The target is a bacterial YdhG-like domain-containing protein.

Target sequence: MNVKEQIKQYINSQPEPKRSDMQNLHRIILEVMPKCKLWFLDGKDDEGKTVSNPNIGYGSQTIKYSDGKTREFYQIGMSANKTGISVYILGINDKTYLSKTYGKKIGKSSVSGYCIKFKTLKDINIDILKEAIRYGVEQEKTTNAEILKKQNTK

Starting minibinder sequence: MEKLFDNIEDFRKYFLEKLDKLYEKEPEGEELYNYADDIVSMSSLLKPEDFTKEGLEKYVKFLEKFLKEFPDAKEYKEIYERAKELLKNL

This is the structural model for those sequences.
């Protein structure tokens, strides 16, 4: 099953109103990040045991290990939880930025570090949510441009 | 400007911070469930080999406390048993 089919199946497995909220949120994220890499992390180990909740991922970044190895990972994540829906914005450079900048404007949610969590999308200011996602994606592009600039000038 | 999550150690540090805040705040009921959902979701950012012993010990203790309050949370029971197995193998 390809990633797009896995995402569709995961969203369709959710009860309403979460299913509709996640369908809308998926579309909203793709409006901000057209043609990005898609991910589906099923949260299971090789034996099929649950080790975490599933995640939908958007975009790509590089995570470094201390031994010089690297790993590819997503920039923006979405996960359904029993108590709500979480949006992960991993490209930020300040753990207080999302809360300070968007916390009062974004609607009924919990904003902590890199995570925006809410019970229902109807309580969320979509324009502010898109701005928060855009910020995280643009911070990653700025960092990459700075890396390329250093490579070209040194 | 450096990203908040640039290397695996950043994820490990944030995971520990979440667990430490849990122990300070001592949430109950729905708030505890919200914490559990957040911590479990964050654990998906870590492969089994990415956990530190300290982080995994705190995670297992948290899951024990959570399951005492919510013994019928079936998926969390599976997560807890797997976390204990990982800790045993470190």

All structures and binding outcomes here come from computation, and none has been measured.

Q: Is the aspartate 37 to glutamate variant predicted to retain less affinity than the starting binder?

A: No, it is predicted to hold more. On the binder's second helix, Asp37 touches the target's Asn81, hydrogen-bonds to Thr83 and forms a salt bridge with Lys117. Glu37 keeps all this and adds hydrogen bonds to the backbone of target Lys82 and Thr83, probably thanks to its longer reach. This design becomes the template for further substitutions.

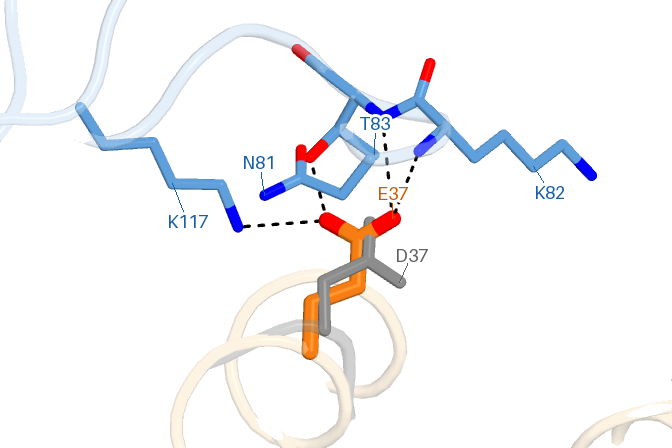
Aspartate 37 to glutamate, with the old side chain gray, the new one orange, and target Asn81, Lys82, Thr83 and Lys117 blue. Only one of the repeated predictions is pictured each time, with dashes for its possible hydrogen bonds; the text goes by what most predictions agree on, which may be fewer bonds.

Q: Do aspartate 6 to glutamate, glutamate 30 to aspartate and glutamate 37 to proline reduce predicted affinity?

A: Yes, sharply, and the binder can no longer be placed reliably. In the template, these acids pair with target Lys64, Lys119 and Lys117, respectively. Proline removes the charge at 37 and tends to disrupt helices, making it a plausible but unproven culprit.

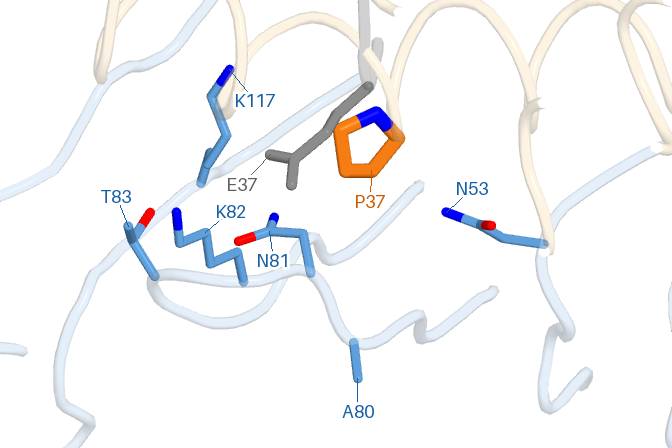
Glutamate 37 to proline, near target Asn81, Lys82, Thr83 and Lys117.

Q: How do phenylalanine 5 to leucine, tyrosine 33 to glutamate, leucine 45 to phenylalanine and glutamate 85 to phenylalanine look for binding?

A: Unremarkable, with predicted binding about unchanged. Leu5 keeps the target's Tyr114 but loses Leu90, while Phe45 extends its contact from target Phe73 to Tyr88 and Leu90. Glu33 adds a salt bridge with target Lys82. Phe85 gives up both an attraction to target Lys49 and a like-charge encounter with Glu47. Gains and losses may cancel, and the template stays.

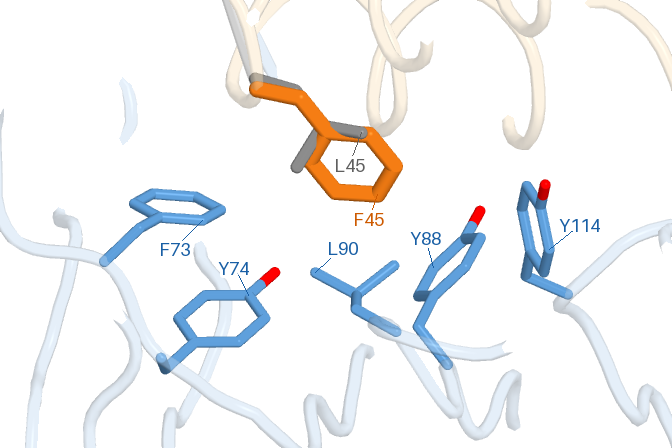
Leucine 45 to phenylalanine, among target Phe73, Tyr88, Leu90 and Tyr114.

Q: What is the expected affinity change for aspartate 38 to serine, serine 44 to tyrosine and glutamate 78 to glutamine?

A: A large decrease, with no trustworthy modelled complex. Serine cannot reproduce the salt bridge from binder Asp38 to target Lys117, and tyrosine may be too bulky where Ser44 only grazes target Ser52. Glutamine could in principle keep Glu78's hydrogen bond to target Thr50.

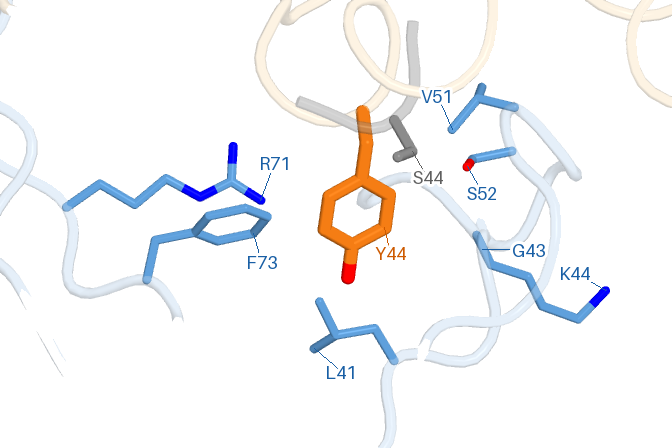
Serine 44 to tyrosine, near target Val51, Ser52, Arg71 and Phe73.

Q: Are asparagine 7 to serine, serine 44 to proline and threonine 52 to alanine likely to harm binding?

A: Yes, the predicted harm is large. Ser7 loosens contact with the target's Lys64, and binder position 52 stays off the interface. Pro44 actually settles against target Ser52 and makes a backbone hydrogen bond to Arg71. The contacts do not readily explain the drop, though proline may strain the second helix.

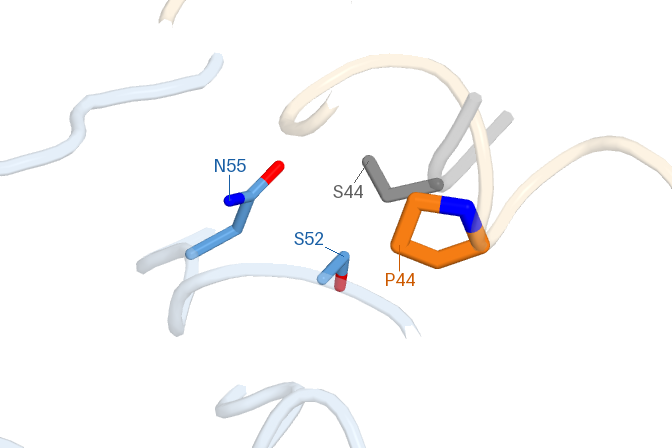
Serine 44 to proline, beside target Ser52 and Asn55.

Q: Does the variant with glutamate 37 to aspartate, serine 44 to proline and lysine 47 to proline retain less predicted affinity than the template?

A: Yes, much less. Asp37 keeps the salt bridge to target Lys117 but loses the hydrogen bonds to Lys82 and Thr83. Pro44 rests on target Ser52 and Asn55, and Pro47 removes a positive charge beside target Arg71 along with most of that contact. Undoing the earlier gain probably contributes, and the prolines may add strain.

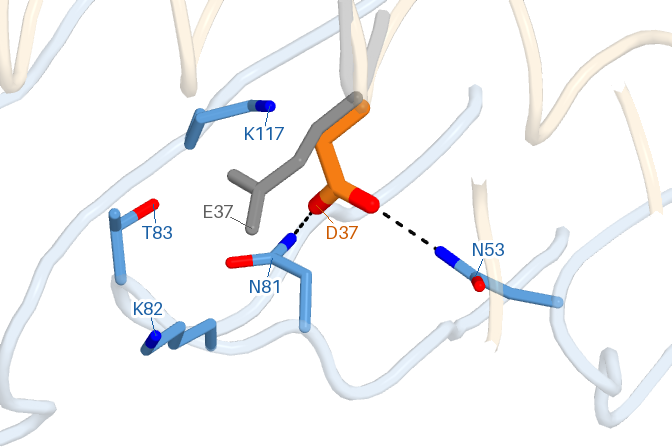
Glutamate 37 to aspartate, facing target Asn81, Lys82, Thr83 and Lys117.

Q: Does glutamate 37 to serine, on its own, reduce predicted affinity?

A: Yes, greatly. Ser37 hydrogen-bonds to the target's Asn81 but loses the bonds to Lys82 and Thr83 and the salt bridge with Lys117. In this template, a short neutral side chain apparently cannot replace glutamate's reach and charge.

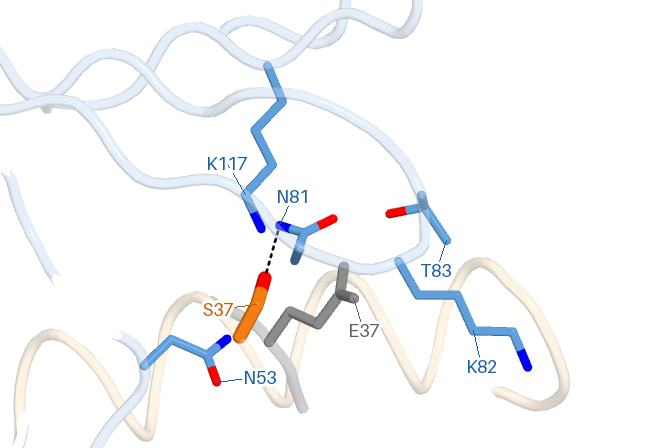
Glutamate 37 to serine, with target Asn81, Lys82, Thr83 and Lys117.

Q: How do isoleucine 8 to lysine, glutamate 17 to asparagine and glutamate 37 to arginine look for binding?

A: Very poor: predicted binding deteriorates and the binder's position becomes uncertain. Lys8 brings charge to where isoleucine lay against target Tyr65, and Asn17 cannot keep the salt bridge to target Lys95. Arg37 would put a positive charge near target Lys82 and Lys117. Any of these could contribute.

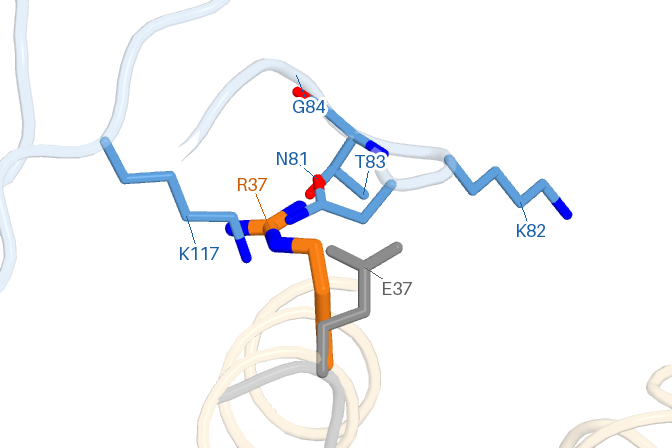
Glutamate 37 to arginine, laid onto the template's pose near target Lys82, Thr83 and Lys117.

Q: What affinity change is expected from lysine 3 to phenylalanine, glutamate 17 to proline, serine 41 to alanine and leucine 45 to phenylalanine?

A: A steep decrease, without a dependable binding arrangement. The substitutions remove the groups linking binder Lys3 to target Gln61 and Glu140, Glu17 to target Lys95, and Ser41 to target Tyr88. Proline may also distort the first helix. Phe45 was tolerated in an earlier combination, so it is a weaker suspect.

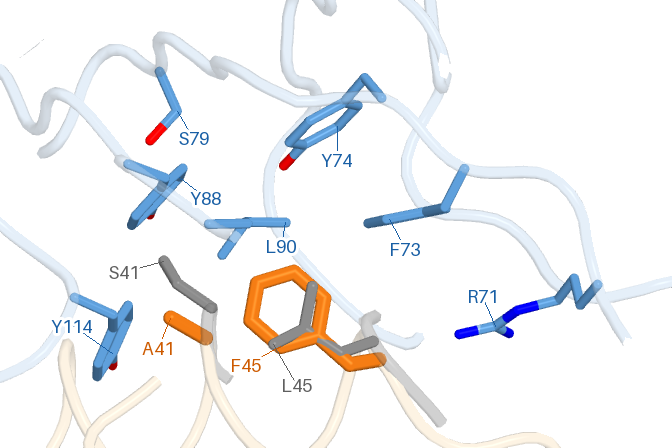
Leucine 45 to phenylalanine and serine 41 to alanine, near target Phe73, Ser79, Tyr88 and Leu90.

Q: Are asparagine 7 to serine, serine 41 to asparagine and leucine 45 to valine likely to be harmful to binding?

A: No, they are likely beneficial, and this design becomes the template. Where Ser41 hydrogen-bonded to the target's Tyr88, Asn41 also bonds to Asn53 and Asn81. An amide both donates and accepts hydrogen bonds, which suits this polar patch. Val45 preserves leucine's contact with target Phe73 and backbone bond to Arg71, and Ser7 still touches target Lys64. Asn41 is the most tempting explanation, but it is not tested alone.

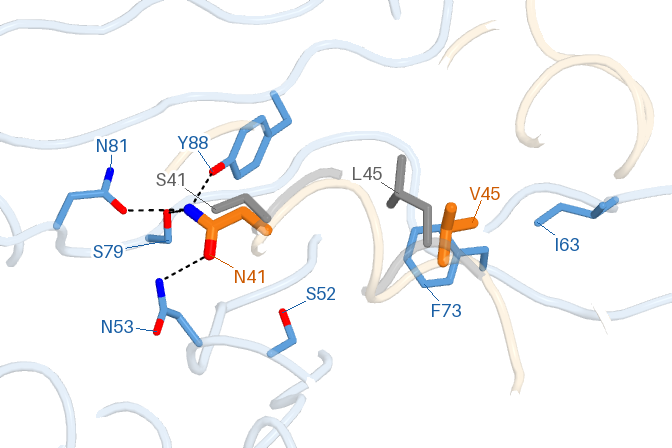
Serine 41 to asparagine and leucine 45 to valine, with target Asn53, Phe73, Asn81 and Tyr88.

Q: Does the variant with leucine 4 to valine, lysine 18 to glutamine, valine 45 to isoleucine and aspartate 50 to asparagine retain less predicted affinity?

A: Yes, far less. Binder Leu4 made a backbone hydrogen bond with target Ile92 and lay against Ile92, Asn93 and Lys95. Val4 loses that bond and touches only Lys95 and Gly113. Asn50 keeps a hydrogen bond to target Tyr65 but drops the salt bridge with Arg71. Gln18 loses a faint contact, and Ile45 adds one with target Leu90. The losses at 4 and 50 seem the likeliest causes.

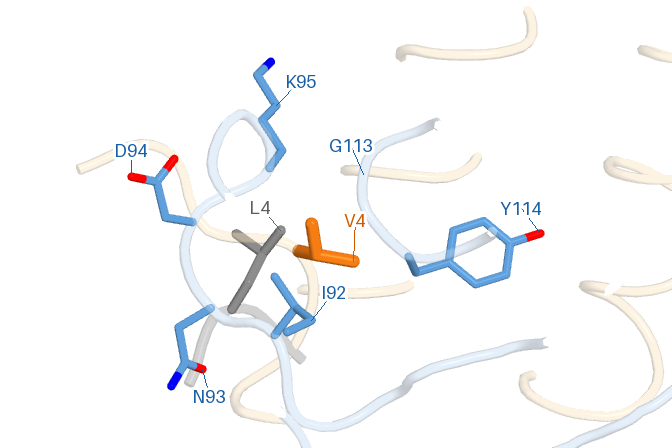
Leucine 4 to valine, beside target Ile92, Asn93, Lys95 and Gly113.

Q: Do leucine 16 to glutamate, tyrosine 23 to glutamate, glutamate 37 to serine and serine 43 to tryptophan reduce predicted affinity?

A: No, they raise it, and all are carried into the new template. Binder Glu16, Glu23 and Trp43 make no lasting contact with the target. Ser37 gives up glutamate's salt bridge and its bonds to target Lys82 and Thr83, and hydrogen-bonds to Asn81 and Lys117 instead. Elsewhere, binder Phe5 regains target Leu90 and Phe15 meets target Tyr114.

The contacts do not clearly explain the gain. Serine 37 alone fared badly in the earlier template, so its effect probably depends on its company, perhaps Asn41 a helical turn away or the other new residues.

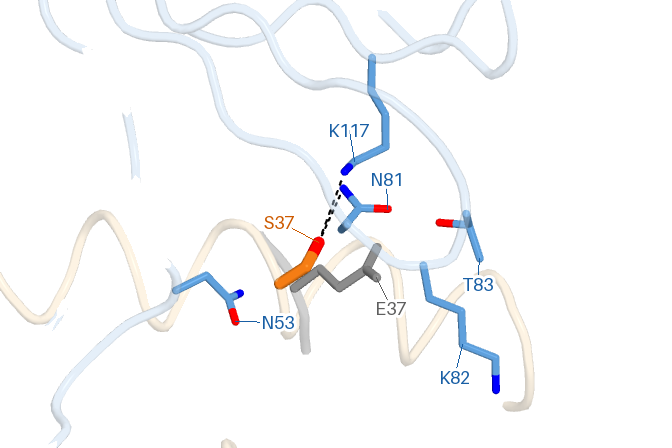
Glutamate 37 to serine, alongside target Asn53, Asn81, Thr83 and Lys117.

Q: How do serine 7 to asparagine, asparagine 41 to serine and valine 45 to leucine look for binding?

A: Very poor, with predicted binding falling steeply when these starting residues return. Asn41 hydrogen-bonded to the target's Ser79, Tyr88 and the backbone of Asn53, whereas Ser41 only brushes them. Position 7 remains marginal. Leu45 adds contact with target Tyr74, Leu90 and Tyr114, yet that does not rescue the design, which suggests the polar network matters more.

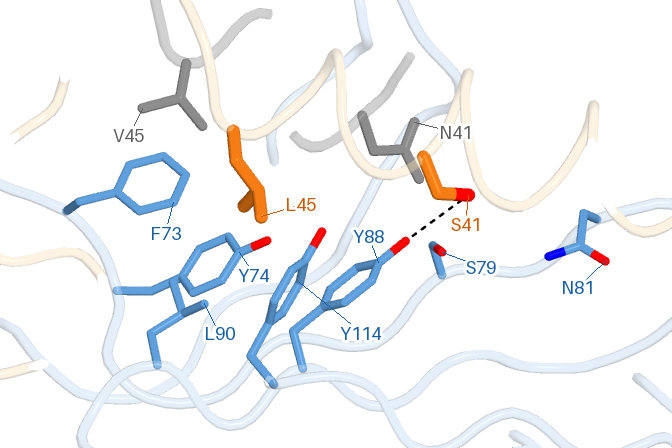
Asparagine 41 to serine and valine 45 to leucine, among target Phe73, Ser79, Tyr88 and Leu90.

Q: What is the expected affinity change for leucine 4 to isoleucine, lysine 21 to tryptophan and tyrosine 76 to serine?

A: A large decrease. Like valine, Ile4 loses the backbone hydrogen bond to target Ile92 and the contact with Asn93. Both residues branch close to the backbone, which may fit this loop poorly. Ser76 also loses tyrosine's hydrogen bond to target Asn53. Trp21 removes a positive charge near target Lys95 but finds no contact of its own.

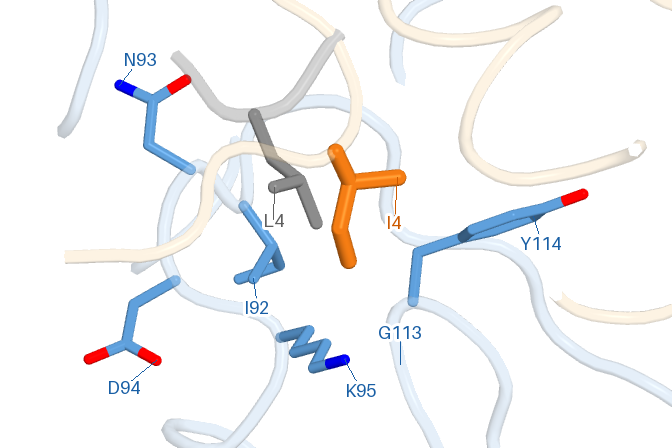
Leucine 4 to isoleucine, next to target Ile92, Asn93 and Lys95.

Q: Is phenylalanine 5 to aspartate likely to harm binding?

A: Yes, it is predicted to weaken it. Phe5 lies against the target's Leu90 and Tyr114, while Asp5 engages neither. Binder Met1 and Lys3 also lose contacts. A small charged group probably suits this hydrophobic patch poorly, whereas leucine was tolerated in an earlier combination.

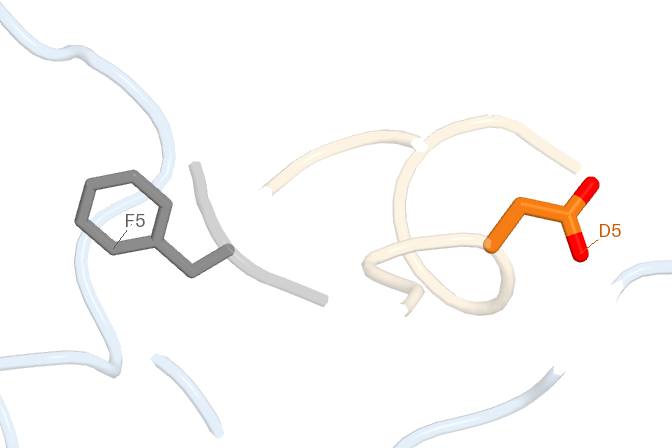
Phenylalanine 5 to aspartate, with the old binder laid onto the new pose and no target residue close enough to draw.

Q: Does the variant with serine 7 to alanine, aspartate 38 to glutamine and glutamate 78 to glutamine retain less predicted affinity?

A: Yes, much less. Asp38 hydrogen-bonded to the target's Ser86 and Tyr88 and formed a salt bridge with Lys117, but Gln38 merely touches Cys115. Ala7 rests against target Lys64 and Gln78 keeps the bond to target Thr50, so suspicion falls mainly on position 38.

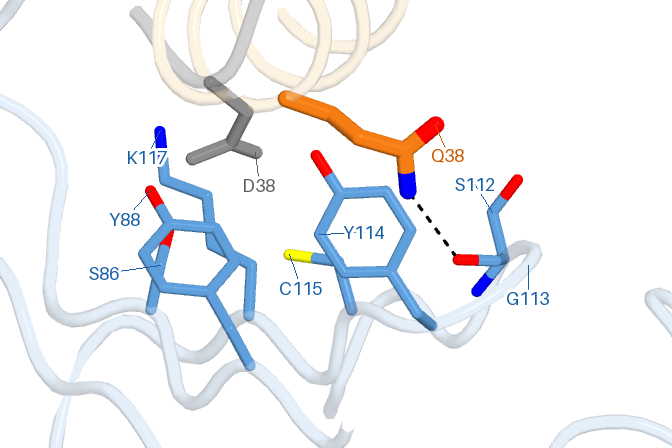
Aspartate 38 to glutamine, near target Ser86, Tyr88, Cys115 and Lys117.

Q: Does arginine 82 to tyrosine reduce predicted affinity?

A: Yes, sharply. From the binder's fourth helix, Arg82 forms salt bridges with Asp45 and Glu47 in a target loop. Tyr82 trades them for contact with target Val51, apparently a poor substitute for matching the loop's negative charges.

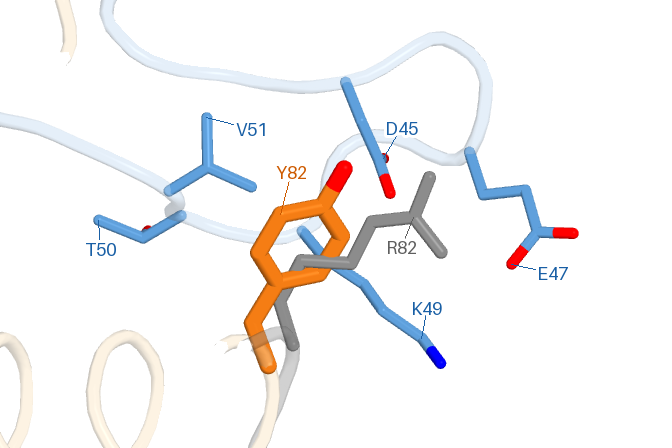
Arginine 82 to tyrosine, by target Asp45, Glu47, Lys49 and Val51.

The best design overall is the template that introduced Trp43. Relative to the start it carries Ser7, Glu16, Glu23, Ser37, Asn41, Trp43 and Val45. It is predicted to bind far better, with a confidently modelled interface.

Final sequence: MEKLFDSIEDFRKYFEEKLDKLEEKEPEGEELYNYASDIVNMWSVLKPEDFTKEGLEKYVKFLEKFLKEFPDAKEYKEIYERAKELLKNL

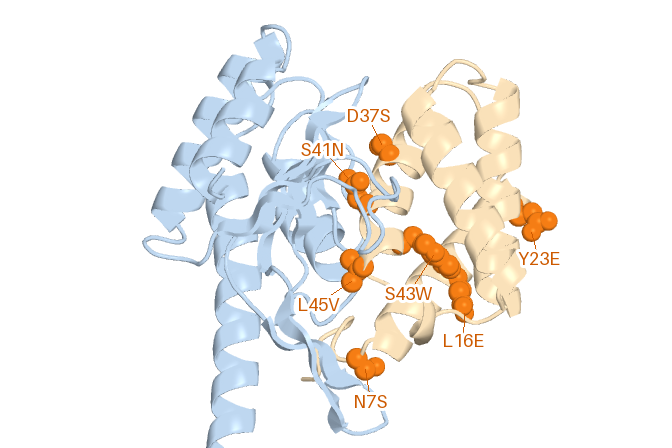
The whole final complex, with the target pale blue, the binder pale orange and side chains that differ from the start as orange spheres.

For this target, the predictions favor a polar center on the binder's second helix: asparagine at 41 for target Asn53, Ser79 and Tyr88, and aspartate at 38 for target Ser86, Tyr88 and Lys117. Position 37 depends on context, with glutamate favored in the starting background and serine working in the final combination. A hydrophobic residue at 45, valine in the best design, covers target Phe73.

Around that center, they favor leucine at 4, where the backbone pairs with target Ile92, a large hydrophobic residue at 5 for target Leu90 and Tyr114, and arginine at 82 for target Asp45 and Glu47. Binder Asp6 and Ile8 bond to the backbone of target Lys64 and look worth keeping, though neither is changed alone.

The predictions argue against a negative charge at 5 and against losing the positive charge at 82. Valine or isoleucine at 4, neutral residues at 38 and helical prolines also look best avoided, although that evidence comes only from combined substitutions.